A tryptophan, flanked in sequence by proline and set in a loop, marks this site on an SGNH/GDSL hydrolase family protein from unclassified Dyadobacter. A 94-residue minibinder meets the site with its first two helices. All structures and outcomes described here are computed predictions, and none has been measured.

Target: MRKRTSEYAMGILMQAIMFCSALLCQACSSGKQEPIIPEETVKINKVLILGNSITFHGSKPDIGWTGNYGMAASSESHDYVHLLEGKIKTHNASAQFSIGNIAATFERVFWQADTSHFTTYRDFKPDLIILRIGENITDSLAVEKSLDKHVESLISYLKQNSSPRVCLVGSFWPNANINRIFEELCVKNKWDYVSLDGLYQNRQVNTAINNFANAGVGMHPSDQGMKEISERIWAKIQYLFLI

Starting binder: VTQEELNALYDVAFAFAREVAQRRRDRDDDDDDDDDDWFDFFDMLGQFFQMLDAAAANGATLEDLIQLMERYFEANMGLDEEERERLREQLERV

Structure prediction before any mutation:
């Protein structure tokens, strides 16, 4: 049940507090509670979405995957990327998107990642970076090779000399330690974190297990799983688009 | 078996499979099209999860499911001694 009164009331209240804080900034500089001074609002025109096969995978017919979009949606319009794109374009019809699969160039090899693989994404000059990886990261290497520092380094490279907003999205498959690392990074860096916990546990609904003979493809999100992913991301980032 | 126990077995299976796939890729690696090896591991893992779910639905105990995982991974992954011991250690925590 969506009682939304608590969720929407909190969202509306937070927006009202931001506007009230803008009005109060001219009055308050005497104490320790520093009112939030509204920063210049940056319109989100360029959205970079980097992930793994869930974000994009080219056709691989020998495993039964014939798509050219997020595995394992039934069509491009049902993957989480394009569902999210639709929500964003409802609020900014001019938004541009850059979508990339960095499983081979970062996720599986982050301690030796070569920044030359990411130049196109940097030169896109994103206003918002969404990073949705984690399924392919092993716990022991994440600790041994300092995954947290390498994620910060990737984001720093992509930012160059700008200030994009950053959203990390946790793993769809169980990977609790990696998710904790990403969440801690978001606290440290004031980035948004989106948890996907629980979605895979409802795998008869949220995976494509019944649609593919290859069970590796079948463990990827179904149309419903993709919808859930897009909705969780949207719930966290929609505040960037409602002004 | 409880849902919490079943979820813990899924956690072990994913973590173990990731580690095996990563270590074997490192040993052999010049590559960029290791997708075939990666999908072979995940096809096997996804098939295992279907077997695990079916066994749980038919009343298998946690001990039954642990033995199923050990036998399946041994038969289908070709585990070396270090990998086998690591799997056993991880399963002892379930």
């Amino acid at each position: 049940m969506r009682k939304r009164t608590s969720e929407y009331a909190m969202g509306i209240l937070m927006q009202a507090i931001m506007f009230c804080s803008a009005l109060l900034c001219q009055a308050c500089s005497s104490g320790k509670q520093e009112p939030i001074i509204p920063e210049e609002t940056v319109k989100i025109n360029k959205v970079l979405i980097l992930g793994n096969s869930i974000t994009f995978h080219g056709s691989k017919p020998d495993i039964g995957w014939t798509g050219n979009y997020g595995m394992a949606a039934s069509s491009e319009s049902h993957d989480y990327v394009h569902l999210l794109e639709g929500k964003i374009k409802t609020h900014n019809a001019s938004a541009q998107f850059s979508i990339g699969n960095i499983a081979a160039t970062f996720e599986r090899v982050f301690w030796q990642a070569d920044t030359s693989h990411f130049t196109t994404y940097r030169d896109f000059k994103p206003d918002l970076i969404i990073l949705r990886i984690g399924e392919n990261i092993t716990d022991s290497l994440a600790v041994e090779k300092s995954l947290d520092k390498h994620v910060e380094s990737l984001i720093s490279y992509l930012k160059q000399n700008s200030s994009p907003r950053v959203c990390l999205v946790g793993s769809f498959w169980p990977n609790a330690n990696i998710n904790r690392i990403f969440e801690e990074l978001c606290v440290k860096n004031k980035w948004d974190y989106v948890s996907l916990d629980g979605l895979y546990q409802n795998r008869q609904v949220n995976t494509a297990i019944n649609n593919f003979a290859n069970a590796g493809v079948g463990m990827h999100p179904s149309d419903q799983g993709m919808k859930e992913i897009s909705e969780r991301i949207w719930a966290k980032i929609q505040y960037l688009f409602l002004i | 078996v409880t849902q919490e126990e079943l979820n813990a077995l899924y956690d072990v299976a994913f973590a173990f499979a990731r580690e095996v796939a990563q270590r074997r890729r490192d040993r052999d690696d010049d590559d960029d099209d290791d997708d075939d090896d990666w999908f072979d591991f995940f096809d096997m893992l996804g098939q295992f999860f279907q077997m695990l779910d079916a066994a749980a639905a038919n009343g298998a105990t946690l001990e039954d499911l642990i033995q199923l995982m050990e036998r399946y991974f041994e038969a289908n992954m070709g585990l070396d001694e270090e990998e086998r011991e690591r799997l056993r250690e991880q399963l002892e925590r379930v």

## Mutant 1

D11W and Q22Y alter helix 1, where Asp11 grazes target Pro174 and Gln22 rests against target Thr138 and Leu141. The pair is predicted to impair binding. Trp11 covers target Pro174 and Asn175, and Tyr22 trades Thr138 for target Trp111. Binder Arg18 loses Pro174 and Asn175, perhaps displaced by the tryptophan.

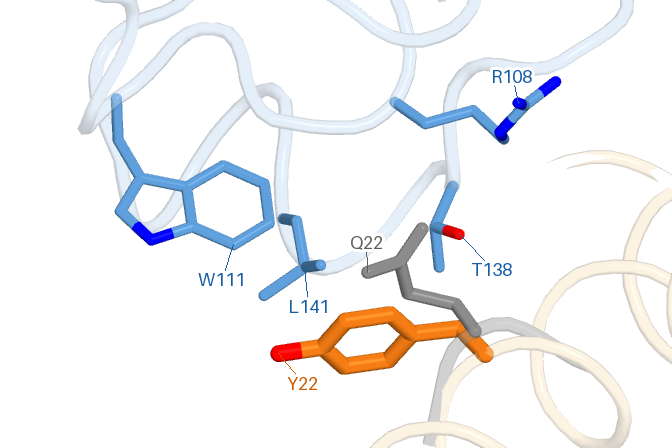
Q22Y (old side chain gray, new orange) with target Arg108, Trp111, Thr138 and Leu141 (blue). Each close-up shows one of several predicted models, with close polar atoms joined by dashes; the text goes by what most predictions agree on, which may be fewer bonds.

## Mutant 2

F42H replaces a helix 2 ring lying against target Trp173 and Met219, while A75E sits outside the interface in helix 3. Computed binding goes up, and both replacements are carried forward. His42 keeps Trp173, and binder Trp38 gains target Trp173 and His220. The smaller ring may let Trp38 settle, although neither replacement is tested alone.

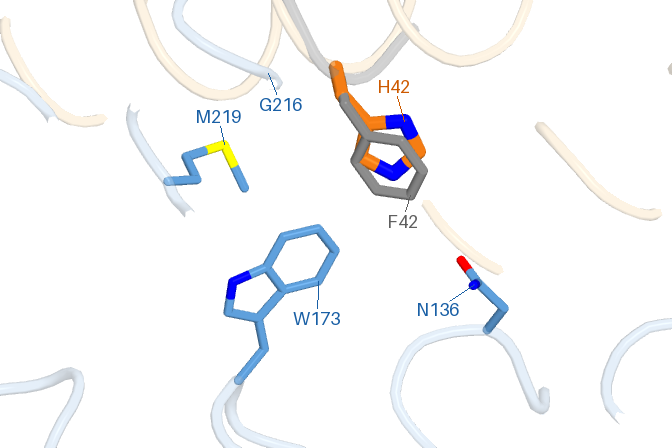
F42H with target Asn136, Trp173, Gly216 and Met219.

## Mutant 3

Y10W replaces a helix 1 tyrosine that touches target Tyr200 and hydrogen-bonds to Arg203. F49R replaces a helix 2 ring on target Met219. The mutant comes out far behind the best design so far. No reliable pose emerges, so crowding or repulsion from Arg203 remains conjecture.

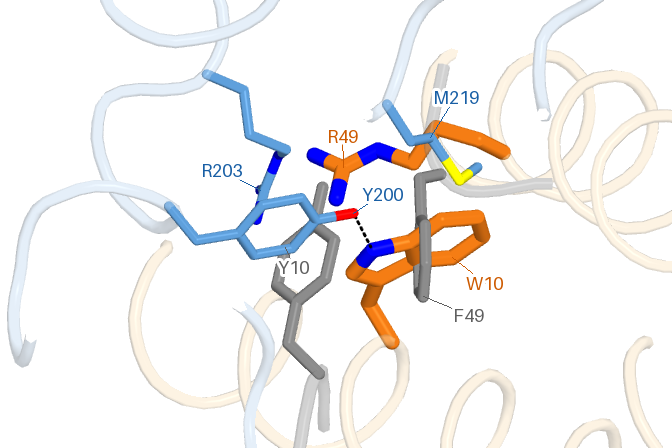
Y10W and F49R with target Tyr200, Arg203 and Met219.

## Mutant 4

F14Y and E19P alter helix 1. Phe14 nestles among target Trp173, Pro174, Tyr200 and Met219, while Glu19 touches target Thr138 and hydrogen-bonds to Ser140. Computed binding drops sharply. Tyr14 loses Tyr200, and Pro19 loses Ser140. The hydroxyl may suit the nonpolar pocket poorly, and proline probably strains the helix.

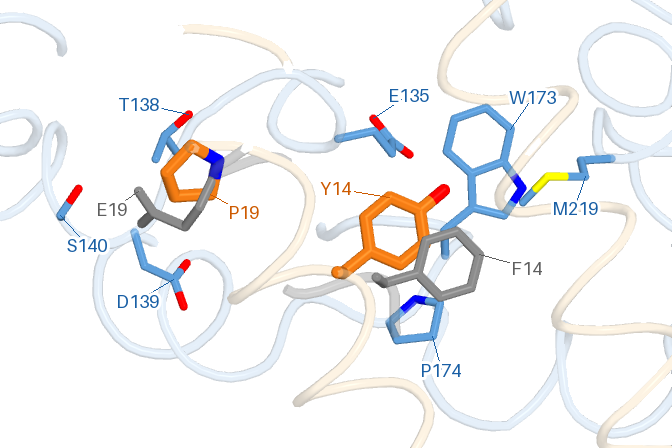
F14Y and E19P with target Thr138, Ser140, Trp173, Pro174 and Met219.

## Mutant 5

D32I changes a loop residue lacking steady target contacts. D35N neutralizes a helix 2 aspartate that hydrogen-bonds to target His57 and touches Lys60. The pair is predicted to be strongly deleterious. Asn35 bonds to target Arg108 instead, suggesting that the carboxylate helps hold this position by His57.

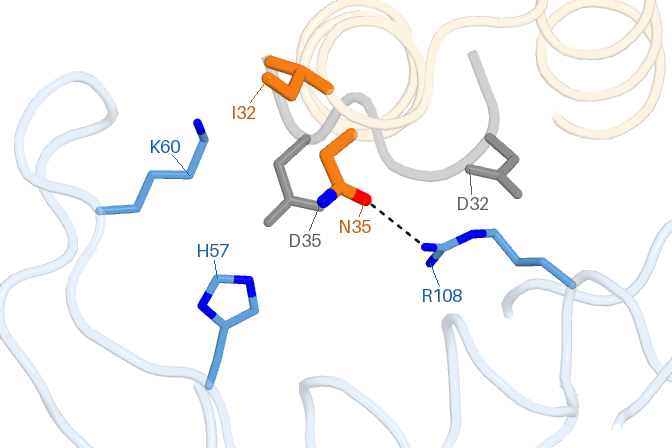
D35N and D32I with target His57, Lys60 and Arg108.

## Mutant 6

F14Y again modifies the ring beside target Trp173, now with G46K in helix 2, where glycine skims target Ala215 and Met219. The mutant falls far behind in the prediction. Its placement is too uncertain to assign contacts, though lysine may lack room where glycine fits.

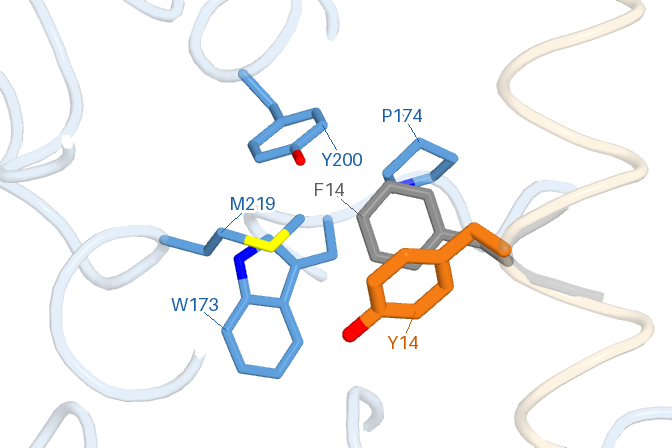
F14Y with target Trp173, Pro174, Tyr200 and Met219.

## Mutant 7

D33V replaces a loop aspartate brushing target Arg108. D36G replaces a helix 2 aspartate that forms a salt bridge with target Lys60, near Asp62. Computed binding goes down steeply. Val33 has no lasting contact, and Gly36 hardly reaches Lys60. The lost bridge and a more flexible helix may outweigh any relief from Asp62 repulsion.

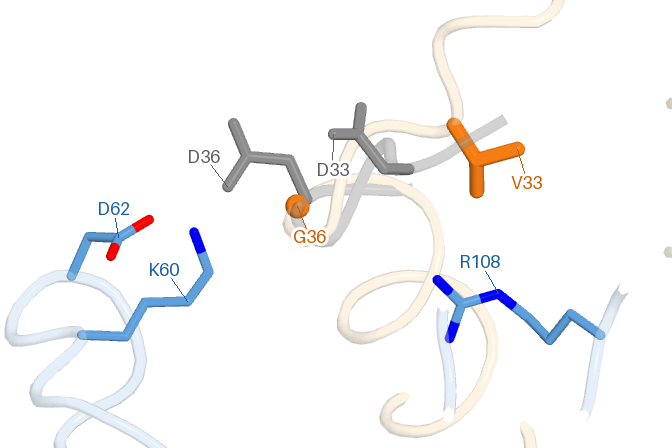
D36G and D33V with target Lys60, Asp62 and Arg108.

## Mutant 8

Q50I changes a helix 2 glutamine resting on target Ile209, and E70F changes a helix 3 position outside the interface. The pair is predicted to improve binding and joins the best design so far. Ile50 keeps Ile209, binder Gln47 gains target Ala215 and a hydrogen bond to the Ala213 backbone, and binder Glu19 bonds to the target Asp139 backbone. Pairing isoleucines plausibly helps, but E70F may also contribute.

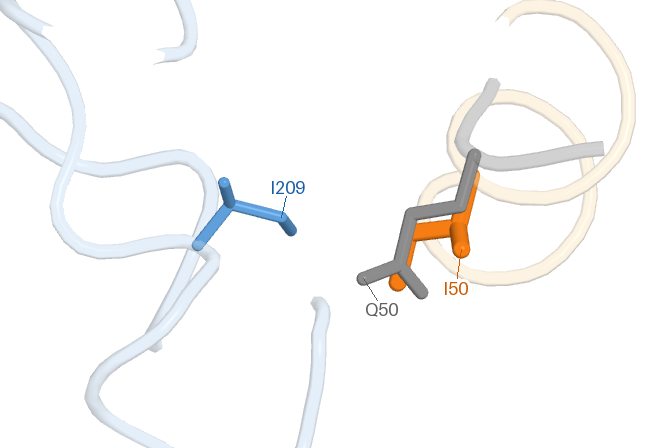
Q50I with target Ile209.

## Mutant 9

W38Q removes the helix 2 indole that hydrogen-bonds to target Asn136 and lies against Trp173 and His220. E82D, in helix 4, has no steady target partner. The pair is predicted to impair binding severely. Gln38 touches only target Arg108, probably because it cannot replace the broad aromatic surface.

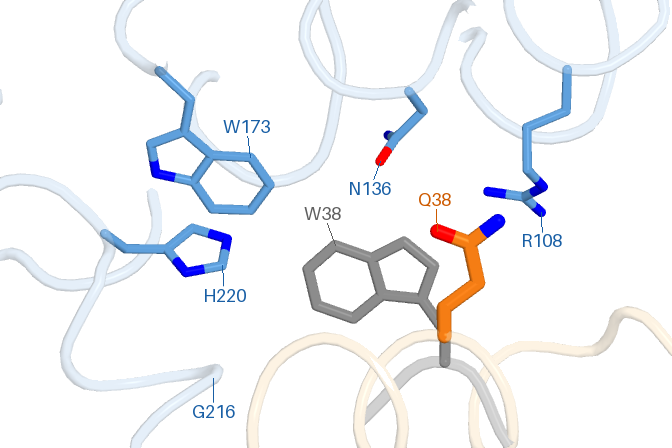
W38Q with target Arg108, Asn136, Trp173 and His220.

## Mutant 10

W38Q removes the same indole, this time with F49P replacing the ring on target Met219. Computed binding is far lower. Gln38 only grazes target Arg108 and Asn136, while Pro49 shifts to target Tyr200 and Arg203. Distortion of helix 2 may compound the loss of both rings.

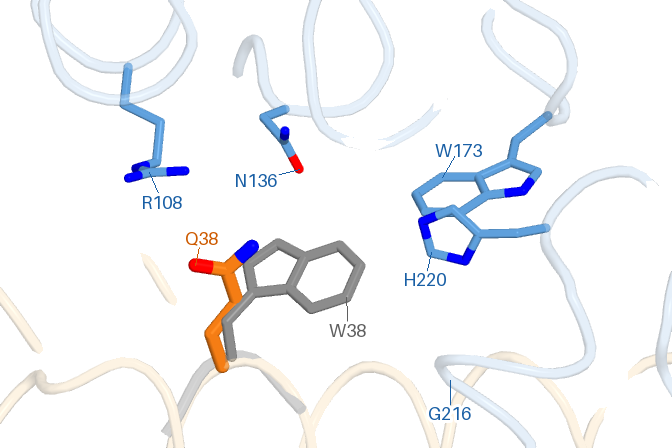
W38Q with target Asn136, Trp173, Gly216 and His220.

## Mutant 11

R18L removes a helix 1 arginine that hydrogen-bonds to target Asn175 and the Glu135 and Pro174 backbones. F39L shrinks a helix 2 residue surrounded by target His57, Lys60, Ile63, Met71, Gly216 and Val217. The mutant comes out behind in the prediction. Leu18 touches target Asn136 and Thr138 without hydrogen bonds, and Leu39 retains only Lys60 and Ile63. New salt bridges from binder Asp33 and Asp35 to target Arg108 apparently cannot compensate.

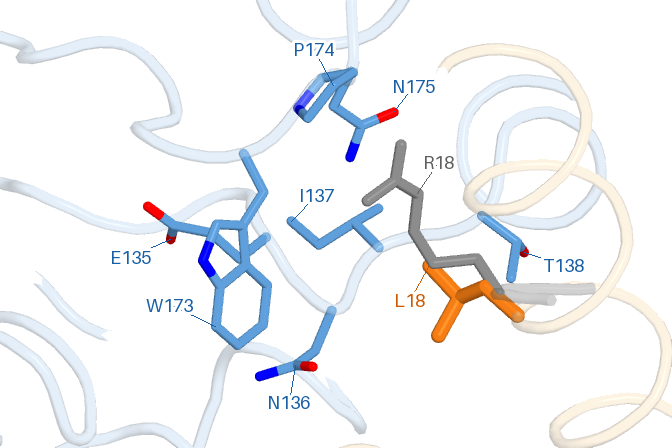
R18L with target Glu135, Asn136, Thr138, Pro174 and Asn175.

## Mutant 12

D11L in helix 1 and L45M in helix 2 change residues that skim target Pro174 and Met219, respectively. The pair is predicted to be highly deleterious. Met45 remains peripheral, but Leu11 settles on Pro174, which binder Phe14 and Arg18 both lose. As with D11W, added bulk may displace these neighbors.

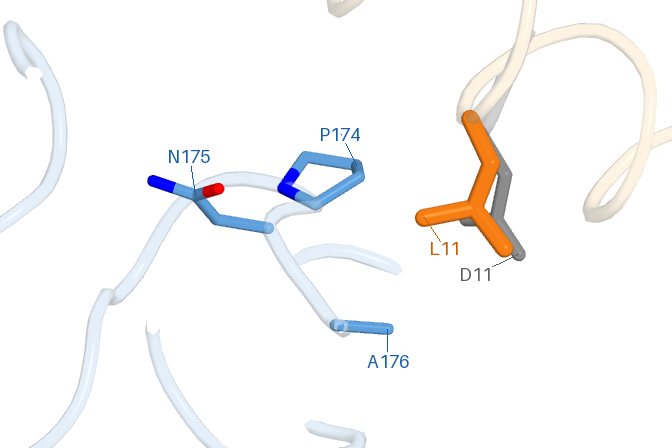
D11L with target Pro174, Asn175 and Ala176.

## Mutant 13

D35S and D43S shorten helix 2 aspartates that hydrogen-bond to target His57 and the Ala215 backbone, respectively. Computed binding falls substantially. Ser35 merely brushes target Arg108, and Ser43 bonds to target Asn214 instead. Serine may lack the reach or charge for the original bonds.

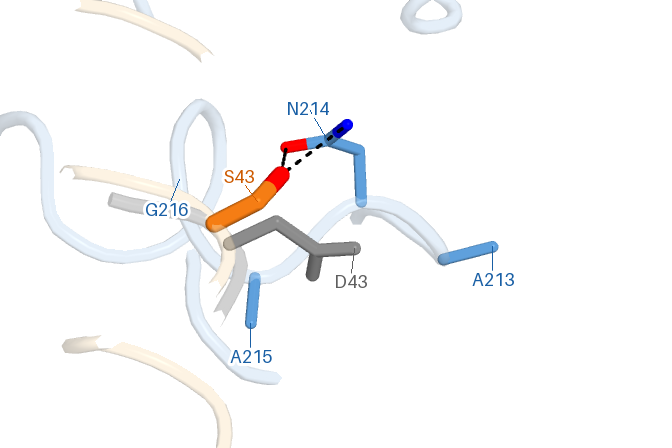
D43S with target Ala213, Asn214, Ala215 and Gly216.

## Mutant 14

F14R replaces the ring between target Trp173 and Met219, and R25K replaces a helix 1 arginine lying against target Arg108. The mutant comes out far behind in the prediction. Arg14 keeps Trp173 but turns to target Glu135, Asn175 and a salt bridge with Asp139, while Lys25 disengages. These polar contacts probably cannot repay the loss of nonpolar packing.

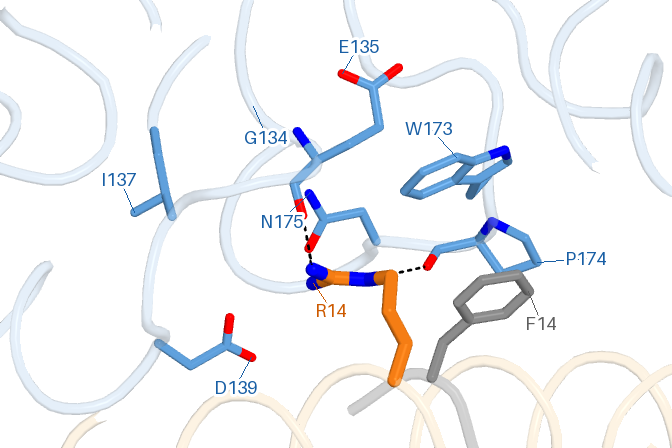
F14R with target Glu135, Asp139, Trp173 and Asn175.

## Mutant 15

R18Q and D43N introduce amides where Arg18 bonds to target Glu135, Pro174 and Asn175, and Asp43 to target Ala215. The pair is predicted to impair binding. Asn43 preserves its contacts, whereas Gln18 switches to the backbones of target Ile137 and Asp139. Losing the arginine network is a likely cause, though the charge at binder position 43 may also matter.

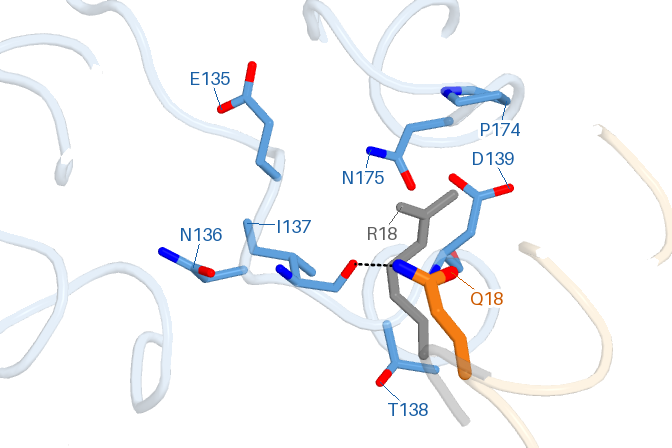
R18Q with target Glu135, Ile137, Asp139, Pro174 and Asn175.

## Mutant 16

R18L replaces the same arginine, and E19F replaces its neighbor, which hydrogen-bonds to target Asp139 and Ser140. Computed binding goes down sharply. Leu18 lies against target Glu135 and Asn136, and Phe19 scarcely reaches target Thr138. Nonpolar side chains probably leave this polar stretch without suitable partners.

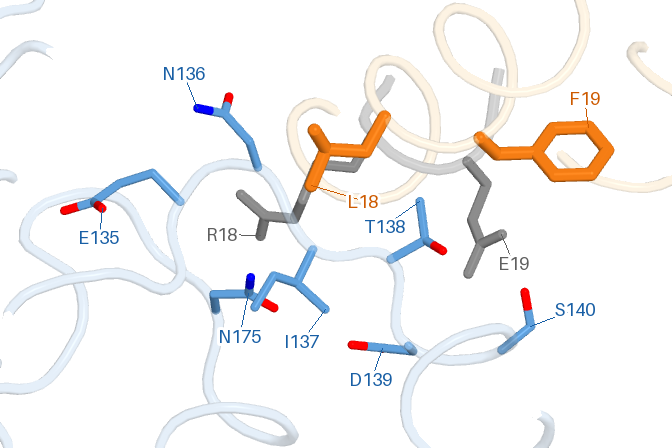
R18L and E19F with target Glu135, Asn136, Thr138, Asp139 and Ser140.

## What the predictions favor

The best design is mutant 8, which carries F42H, Q50I, E70F and A75E. It comes out far ahead of the start, with a confidently predicted interface.

Final binder: VTQEELNALYDVAFAFAREVAQRRRDRDDDDDDDDDDWFDFHDMLGQFFIMLDAAAANGATLEDLIQLMFRYFEENMGLDEEERERLREQLERV

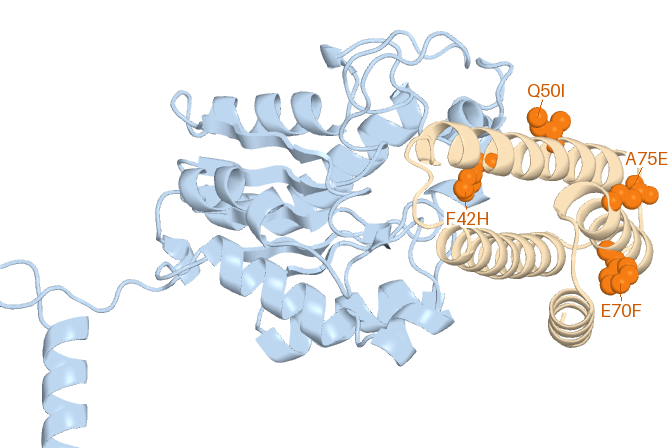
The final complex, with the target pale blue, the binder pale orange and side chains differing from the start as orange spheres.

The predictions favor an aromatic core. Binder Phe14, Trp38 and His42 gather around target Trp173, while binder Phe39 covers target Ile63, Met71 and Val217. Binder Tyr10, Phe49 and Ile50 extend this packing to target Tyr200, Met219 and Ile209, respectively.

Around the core, they favor charged side chains that form hydrogen bonds. Binder Arg18 bridges target Glu135 and Pro174, and binder Glu19, Asp35 and Asp43 engage target Ser140, His57 and Ala215. Binder Asp36 and Asp53 form salt bridges with target Lys60 and Arg203.

Because replacements come in pairs, individual preferences remain inferences. The predictions argue against a more polar residue at binder position 14, smaller residues at 38 or 39, bulk at 11 or 46, proline within the contacting helices, and removal of the charged residues that engage the target's polar rim.